The binder covers a mostly helical surface of its target, a putative 4-hydroxy-4-methyl-2-oxoglutarate aldolase from Gammaproteobacteria. One helical stretch offers leucines, histidines and a tyrosine, another mixes nonpolar side chains with threonines and a glutamine, and a nearby loop adds lysine, leucine, glutamine and proline.

Target sequence: MMNNAVLLSTETISLLKKLGAATVYEAQGAFGALDSGIKPLSPDMKMVGPAFTLDMRPGDNLLLHYALLHANPGDVLVVDCKGFMEAGVWGDVLTTQAMTLELAGILVNGAVRDAQTIIDLQFPTFARGLSIKGTSKLQPGEINVPVAIGGCVIHPGDIVIGDRDGVVIVPPATLEIAIAHSIAREEKRNLN

The starting design is an 83-residue minibinder: DEEIRRLREELKRILIERLEEVFENPDPSDEEFEDLDDLMDFMAIFHARFRKGKLPEEIAEKVKKKYRKVLEKYGLEDLLDEV

Predicted structure:
Amino acid sequence: MMNNAVLLSTETISLLKKLGAATVYEAQGAFGALDSGIKPLSPDMKMVGPAFTLDMRPGDNLLLHYALLHANPGDVLVVDCKGFMEAGVWGDVLTTQAMTLELAGILVNGAVRDAQTIIDLQFPTFARGLSIKGTSKLQPGEINVPVAIGGCVIHPGDIVIGDRDGVVIVPPATLEIAIAHSIAREEKRNLN
Amino acid sequence: DEEIRRLREELKRILIERLEEVFENPDPSDEEFEDLDDLMDFMAIFHARFRKGKLPEEIAEKVKKKYRKVLEKYGLEDLLDEV
Repeated sequence: MMNNAVLLSTETISLLKKLGAATVYEAQGAFGALDSGIKPLSPDMKMVGPAFTLDMRPGDNLLLHYALLHANPGDVLVVDCKGFMEAGVWGDVLTTQAMTLELAGILVNGAVRDAQTIIDLQFPTFARGLSIKGTSKLQPGEINVPVAIGGCVIHPGDIVIGDRDGVVIVPPATLEIAIAHSIAREEKRNLN
Repeated sequence: DEEIRRLREELKRILIERLEEVFENPDPSDEEFEDLDDLMDFMAIFHARFRKGKLPEEIAEKVKKKYRKVLEKYGLEDLLDEV
């Protein structure tokens, strides 16, 4: 199995979690924030990792099963269900599989289910909301293609940073600059 | 061990192959999709086993009963020994 290039050290991941989505958003020029409808299932969920994108059909989660065969440790699954809320495409069984695969989290432009179990498992899960309704598993889709979610185009490998305040997307080419500016902003704030 | 790891990789290979066939012909309508659905669900349960340890006996018996036929069809029934 071919691993993604590891772009993020454990140190960088820890730092991005401490800086937070809002700080990184401002530091990179106030762009790349997903709309306010994408929220973590619990307020203490934080996720940082490269995007593994899914262009998925509404109401169907076949592509999620396929993606889990290809995703690498540290990836954040970025799932575009086109904002469809009447199917919970992700639940506790897939969460357990993702944790065994050491994924960093999942972001769903749509609905998930089994929220309390996922919270108890502590797997970072961001979604538009919850639905108990089932899915089909019949329709194809594409993995690792650009997706448009929440007012942003997210490319495979973009760095996803999520916390209670929201989600910011950082292109890998500018990540080090965004970090440096985030640190400078924090230092200036602390001096004032 | 090595045999279980080989069977896991074989299950993964089967799933990838079948899913890619579905992607090339996106109107699956028959009994082969039921096998695929069962194998995908089993893979998720099997991964959960690695994180949580052995399943409670009652649940393990239900899993073995539900998936034995499809796993035997693909020569993967020894994976049930780890459930």

None of the binders here has been made or tested; structures and binding effects alike are predictions. Each variant is built on the current lead, initially the starting design, and compared with it.

## Positions 47 and 50

What is the predicted effect on binding of His47 to Leu together with Phe50 to Val?

Positive. Both sit in the binder's second helix. Leu47 gives up the histidine's hydrogen bond to target Gln97, but still rests against Gln97 and Thr100 and keeps a backbone hydrogen bond to Thr100. Val50 settles against Thr100, which the phenylalanine only grazes, and binder Lys52 gains contact with target Thr96.

Compact nonpolar side chains may fit better around the threonine, although neither replacement can be credited alone. Both are carried forward.

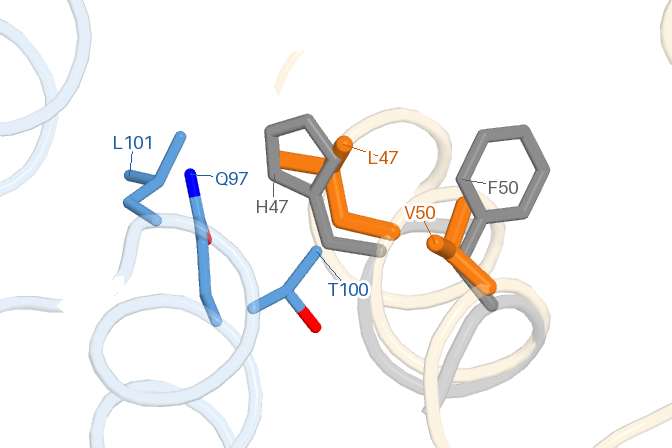
His47 to Leu and Phe50 to Val beside target Gln97, Thr100 and Leu101, with old side chains gray, new ones orange and target residues blue. The close-ups each come from a single predicted structure, whose polar contacts are dashed; only those that persist from model to model count as bonds in the text.

## Positions 33 and 51

With Phe33 to Met and Arg51 to Phe, is binding tightened or loosened?

Loosened, by the look of the prediction. In the second helix, Phe33 lies against Lys137 and Leu138 of the target's loop, which methionine hardly reaches. Phe51 keeps the arginine's contact with target Met99 and adds Thr96. Lost loop packing may outweigh that gain, but removing the arginine could also matter. Neither replacement is kept.

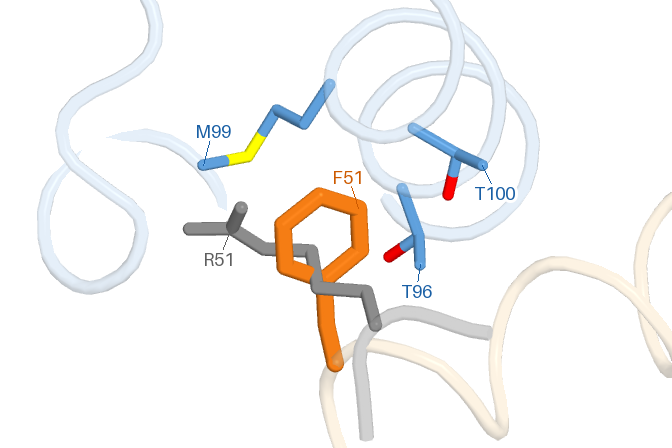
Arg51 to Phe beside target Thr96, Met99 and Thr100.

## Position 16

Does Ile16 to Trp make this a weaker binder or a stronger one?

A far weaker one is predicted. Ile16, in the first helix, nestles against target Leu69 and His70. With tryptophan, the binder cannot be placed reliably, so there are no new contacts to interpret. The large double ring is plausibly too bulky for this spot, and the current lead keeps isoleucine.

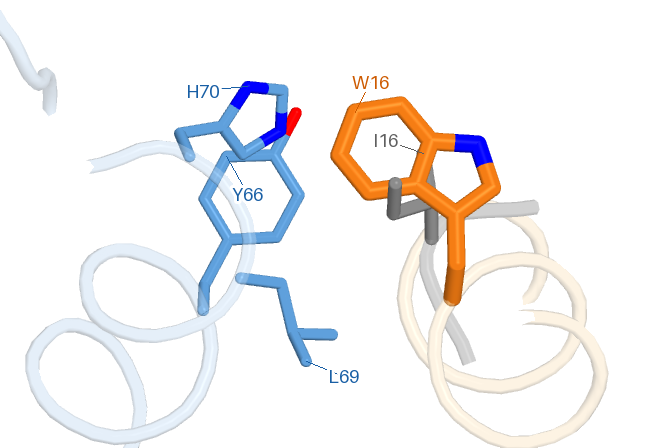
Ile16 to Trp beside target Tyr66, Leu69 and His70.

## Positions 15 and 23

What effect are Leu15 to Pro and Phe23 to Trp expected to have on binding?

A strongly negative one. In the current lead's first helix, Leu15 touches target Leu69, while Phe23 spans target Leu62, Leu63, Tyr66 and Pro140. The variant has no dependable bound arrangement. Proline lacks the backbone hydrogen that holds a helix together, and tryptophan may crowd its neighbors. Either could be responsible, and both are dropped.

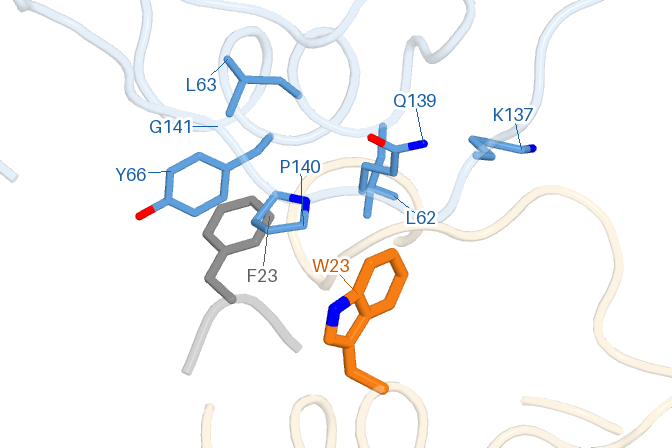
Phe23 to Trp, with the variant overlaid on the earlier design's pose, near target Leu62, Leu63, Tyr66 and Pro140.

## Position 23

Does Phe23 to Met tighten or loosen binding?

It loosens it, as modelled. Methionine still reaches target Tyr66 and Pro140 but loses Leu62 and Leu63. Being nonpolar is apparently not enough: a slender, flexible chain covers less of this patch between helix and loop than a flat ring does. Phe23 stays.

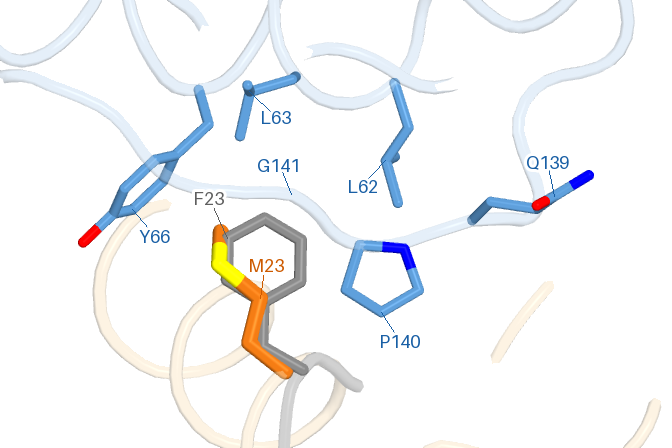
Phe23 to Met among target Leu62, Leu63, Tyr66 and Pro140.

## Position 8

Would Arg8 to Tyr make this a weaker binder of the target?

Not weaker; it is in fact predicted to be stronger. This first-helix position lies at the edge of the interface, where arginine and tyrosine alike only brush target Leu101. The contacts do not explain the improvement. Tyr8 joins Leu47 and Val50 in the current lead.

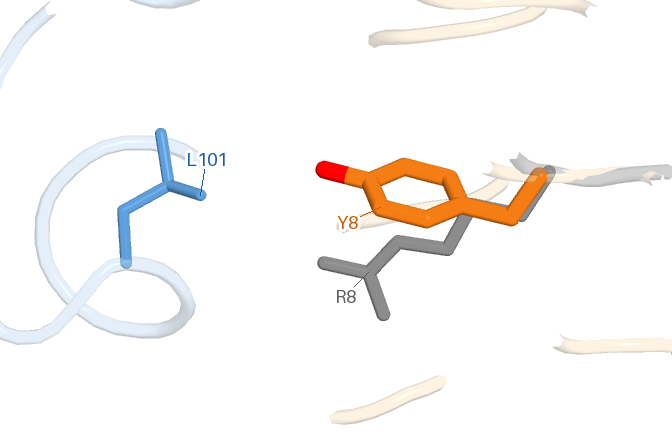
Arg8 to Tyr near target Leu101.

## Position 23 again

What, briefly, is the computed effect of Phe23 to Asn on binding?

Strongly negative. The ring that covers target Leu62, Leu63, Tyr66 and Pro140 gives way to a short, polar amide, and no trustworthy placement of the binder emerges. Asparagine probably can neither fill this largely nonpolar patch nor repay the cost of leaving water. The variant is set aside.

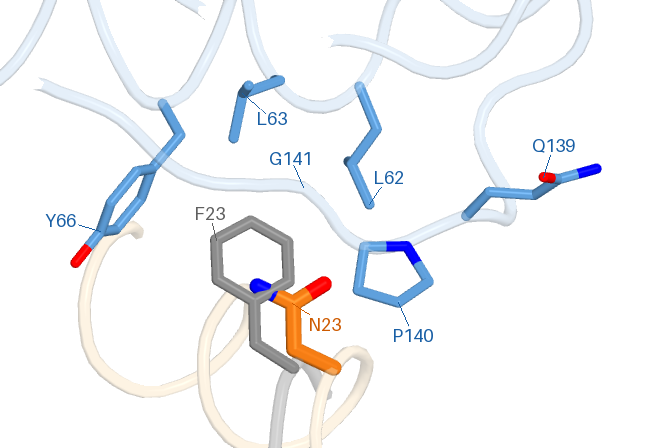
Phe23 to Asn among target Leu62, Leu63, Tyr66 and Pro140.

## Position 16 again

With Ile16 to Thr, is binding tightened or loosened?

Seemingly neither, as the prediction is about the same. Threonine loses contact with target Leu69 but stays against His70 and forms a hydrogen bond to it. Like isoleucine, it branches next to the backbone, and its new polar interaction may offset the lost packing. With no clear gain, Ile16 remains.

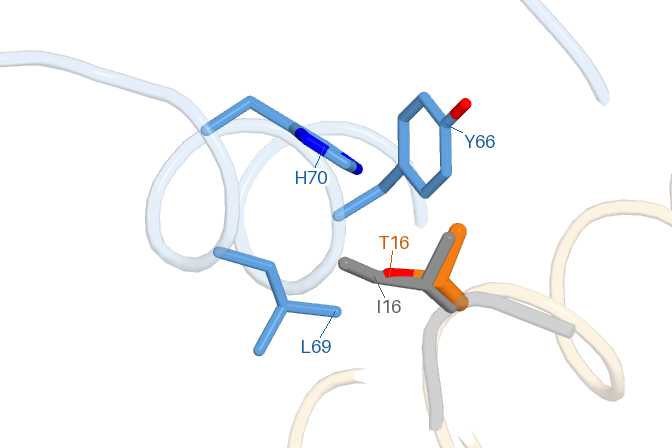
Ile16 to Thr beside target Tyr66, Leu69 and His70.

## Position 52

Would Lys52 to Leu make this a weaker binder of the target?

Yes, weaker binding is expected. Lys52, in the second helix, only skims target Thr96 in the current lead, and leucine makes no lasting contact with the target. So faint a contact explains little, though lysine's length or charge may suit the rim of the interface. Lysine is retained.

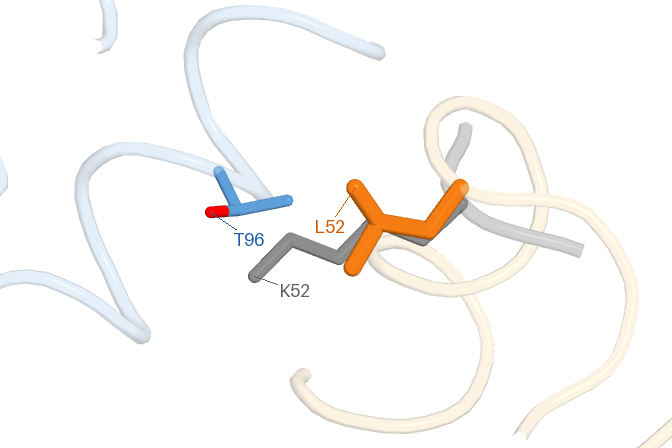
Lys52 to Leu near target Thr96.

## Positions 8 and 16

What is the predicted effect on binding of Tyr8 to Asp combined with Ile16 to Ser?

Negative, by a wide margin. Asp8 loses the tyrosine's light touch on target Leu101, and Ser16 keeps target Leu69 but loses His70.

Contacts shift elsewhere too. Binder Leu19 and Phe33 gain target Leu69 and Leu62 respectively, and binder Glu20 gains a hydrogen bond to His70. Meanwhile binder Leu15 leaves target Leu69, binder Ala44 leaves target Gln97, and binder Asp37 loses its salt bridge to target Lys137. This suggests that the binder sits differently, but the cause cannot be assigned to one replacement. Neither is kept.

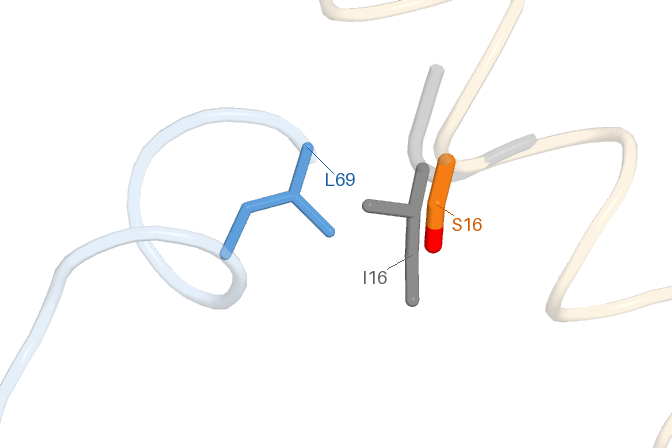
Ile16 to Ser near target Leu69, with the old binder overlaid on the new pose.

## Positions 16 and 48

Do Ile16 to Tyr and Ala48 to Tyr tighten or loosen binding?

They loosen it greatly, according to the prediction. In the current lead, Ile16 meets target Leu69 and His70, and Ala48, in the second helix, just reaches target Thr96. The variant's position on the target is too uncertain to read. The result echoes tryptophan at position 16 and suggests limited room for a ring, although Tyr48 could also contribute. The current lead stands.

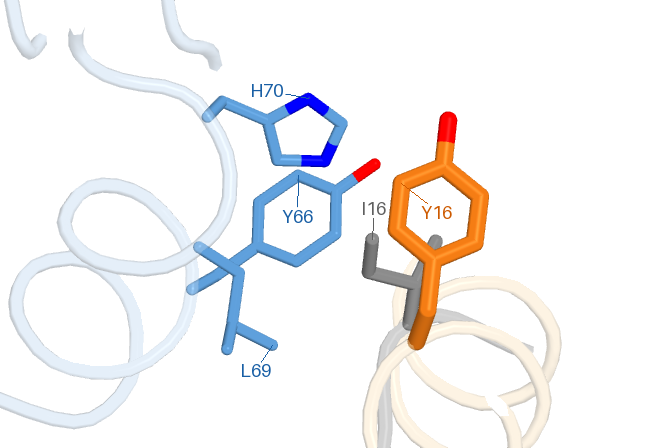
Ile16 to Tyr beside target Tyr66, Leu69 and His70.

## Position 44

Does Ala44 to Tyr make this a weaker binder or a stronger one?

A weaker one, as computed. Ala44, in the second helix, rests on target Gln97. Tyrosine reaches target His65, Val93, Leu94 and Gln97, with a hydrogen bond to His65 and a backbone hydrogen bond to Gln97. Binder Met43 also gains target Leu69.

However, binder Leu15 and Met40 lose target Leu69 and Leu62 respectively, and binder Leu47 loses its backbone hydrogen bond to target Thr100. The ring may act as a wedge, improving its own contacts at the expense of the wider fit. Alanine stays.

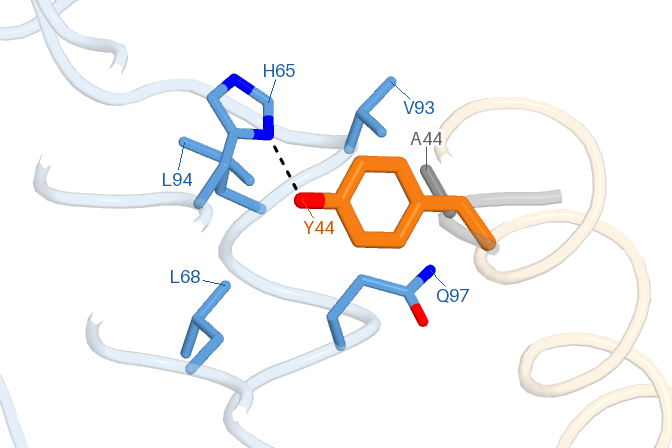
Ala44 to Tyr among target His65, Val93, Leu94 and Gln97.

## Position 37

What is the expected effect of Asp37 to Leu on binding?

Positive. Asp37, in the second helix, forms a salt bridge with target Lys137, whereas leucine has no persistent target contact. Farther along the helix, binder Leu47 gains target Leu101.

The local contacts do not account for the gain. An exposed salt bridge is often worth little, and leucine favors a helix more than aspartate does, so a steadier helix is one possible reason. Leu37 is carried forward.

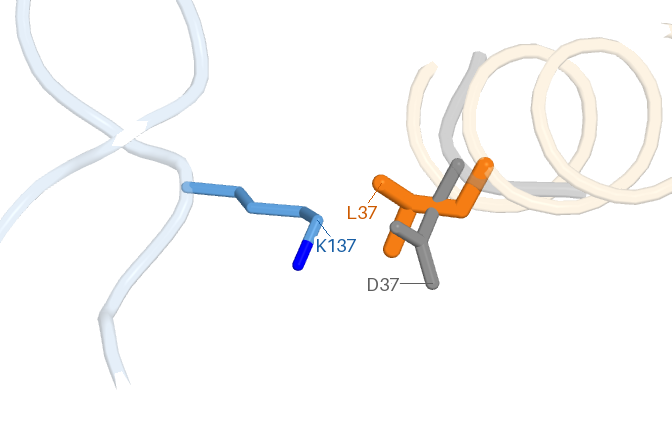
Asp37 to Leu near target Lys137.

## Position 47

With Leu47 to Ile, is binding tightened or loosened?

Much loosened, going by the prediction. Isoleucine keeps the contacts with target Gln97 and Thr100, including the backbone hydrogen bond, but loses Leu101. Binder Ala44 also parts from Gln97. Since the two side chains have the same atoms, shape is the likely cause: branching nearer the backbone may hinder the helix from lying close. Leu47 is retained.

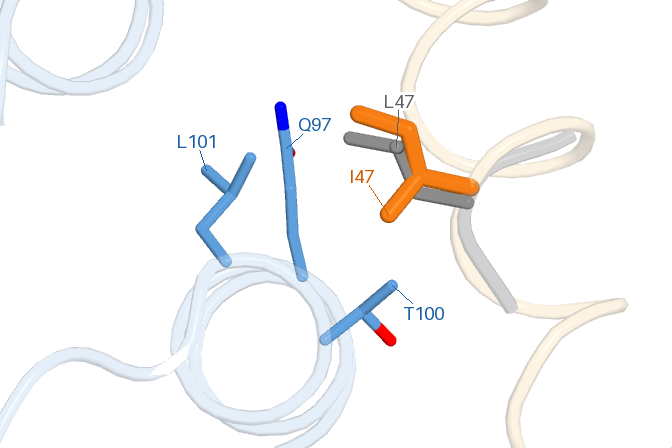
Leu47 to Ile beside target Gln97, Thr100 and Leu101.

## Position 52 again

Does Lys52 to Ser leave this a weaker binder or a stronger one?

Far weaker, as modelled. Serine loses the lysine's glancing contact with target Thr96. Binder Leu37 now meets target Lys137, while binder Leu47 loses target Leu101. The second helix may shift slightly, and the same Leu101 contact disappears with Leu47 to Ile, but that parallel does not establish a cause. Lys52 stays.

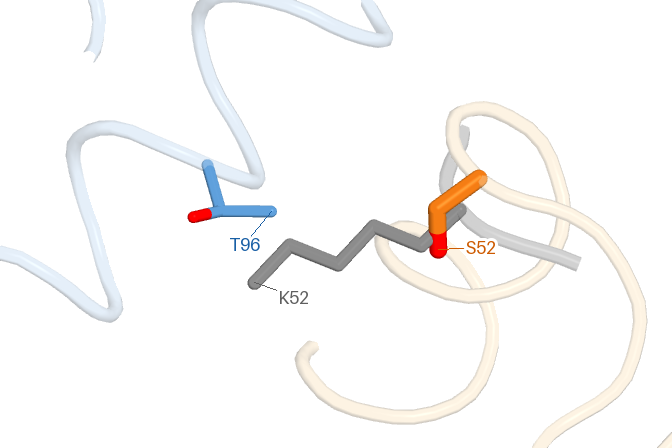
Lys52 to Ser near target Thr96.

## Positions 23 and 52

What is the predicted effect on binding of Phe23 to Leu together with Lys52 to Glu?

Negative. Leu23 meets the same target residues as phenylalanine, namely Leu62, Leu63, Tyr66 and Pro140, and Glu52 grazes target Thr96 as lysine does. Binder Pro26 and Leu37 gain target Leu138 and Lys137 respectively, while binder Ala44 loses target Gln97. Leucine may fill the patch less well, or the reversed charge may be unfavorable; this variant cannot separate the two. Neither is adopted.

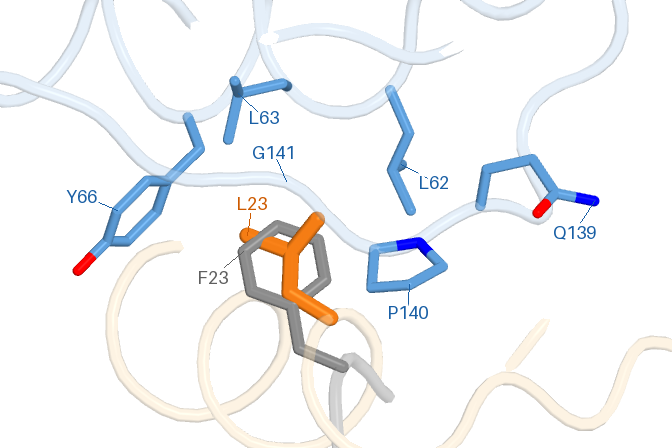
Phe23 to Leu among target Leu62, Leu63, Tyr66 and Pro140.

## What the target wants from a binder

The best design overall carries Arg8 to Tyr, Asp37 to Leu, His47 to Leu and Phe50 to Val. It is predicted to bind far better than the starting design, and its interface is modelled with confidence.

Its sequence is: DEEIRRLYEELKRILIERLEEVFENPDPSDEEFEDLLDLMDFMAIFLARVRKGKLPEEIAEKVKKKYRKVLEKYGLEDLLDEV

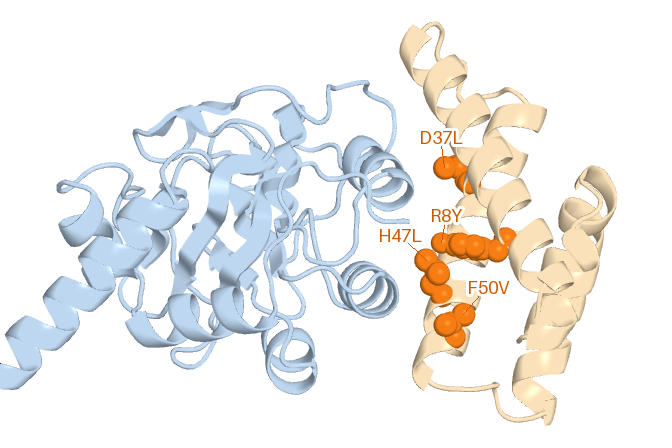
The whole final complex, with the target pale blue, the binder pale orange and the side chains that differ from the start as orange spheres.

On the binder's first helix, the predictions favor phenylalanine at position 23, covering target Leu62, Leu63, Tyr66 and Pro140. At position 16 they favor a modest, branched side chain, isoleucine or threonine, against target His70. Around these, binder Lys12, Leu15 and Leu19 lie along the same target helix, and binder Glu20 hydrogen-bonds to target Tyr66, though none of them is varied alone.

On the second helix, they favor a small alanine at position 44 against target Gln97, and leucine at 47 against target Gln97, Thr100 and Leu101, accompanied by valine at 50. Binder Phe33, Met40 and Arg51 complete this face. Tyrosine at 8, leucine at 37 and lysine at 52 are also preferred in the binder, despite little direct contact.

The predictions argue against large rings at binder positions 16 and 44, a slender or small polar side chain at 23, isoleucine at 47, and leucine or serine at 52. Proline within the first helix is also suspect. Overall, they favor side chains shaped to let both helices lie against the target together, even at the price of an individual hydrogen bond or salt bridge.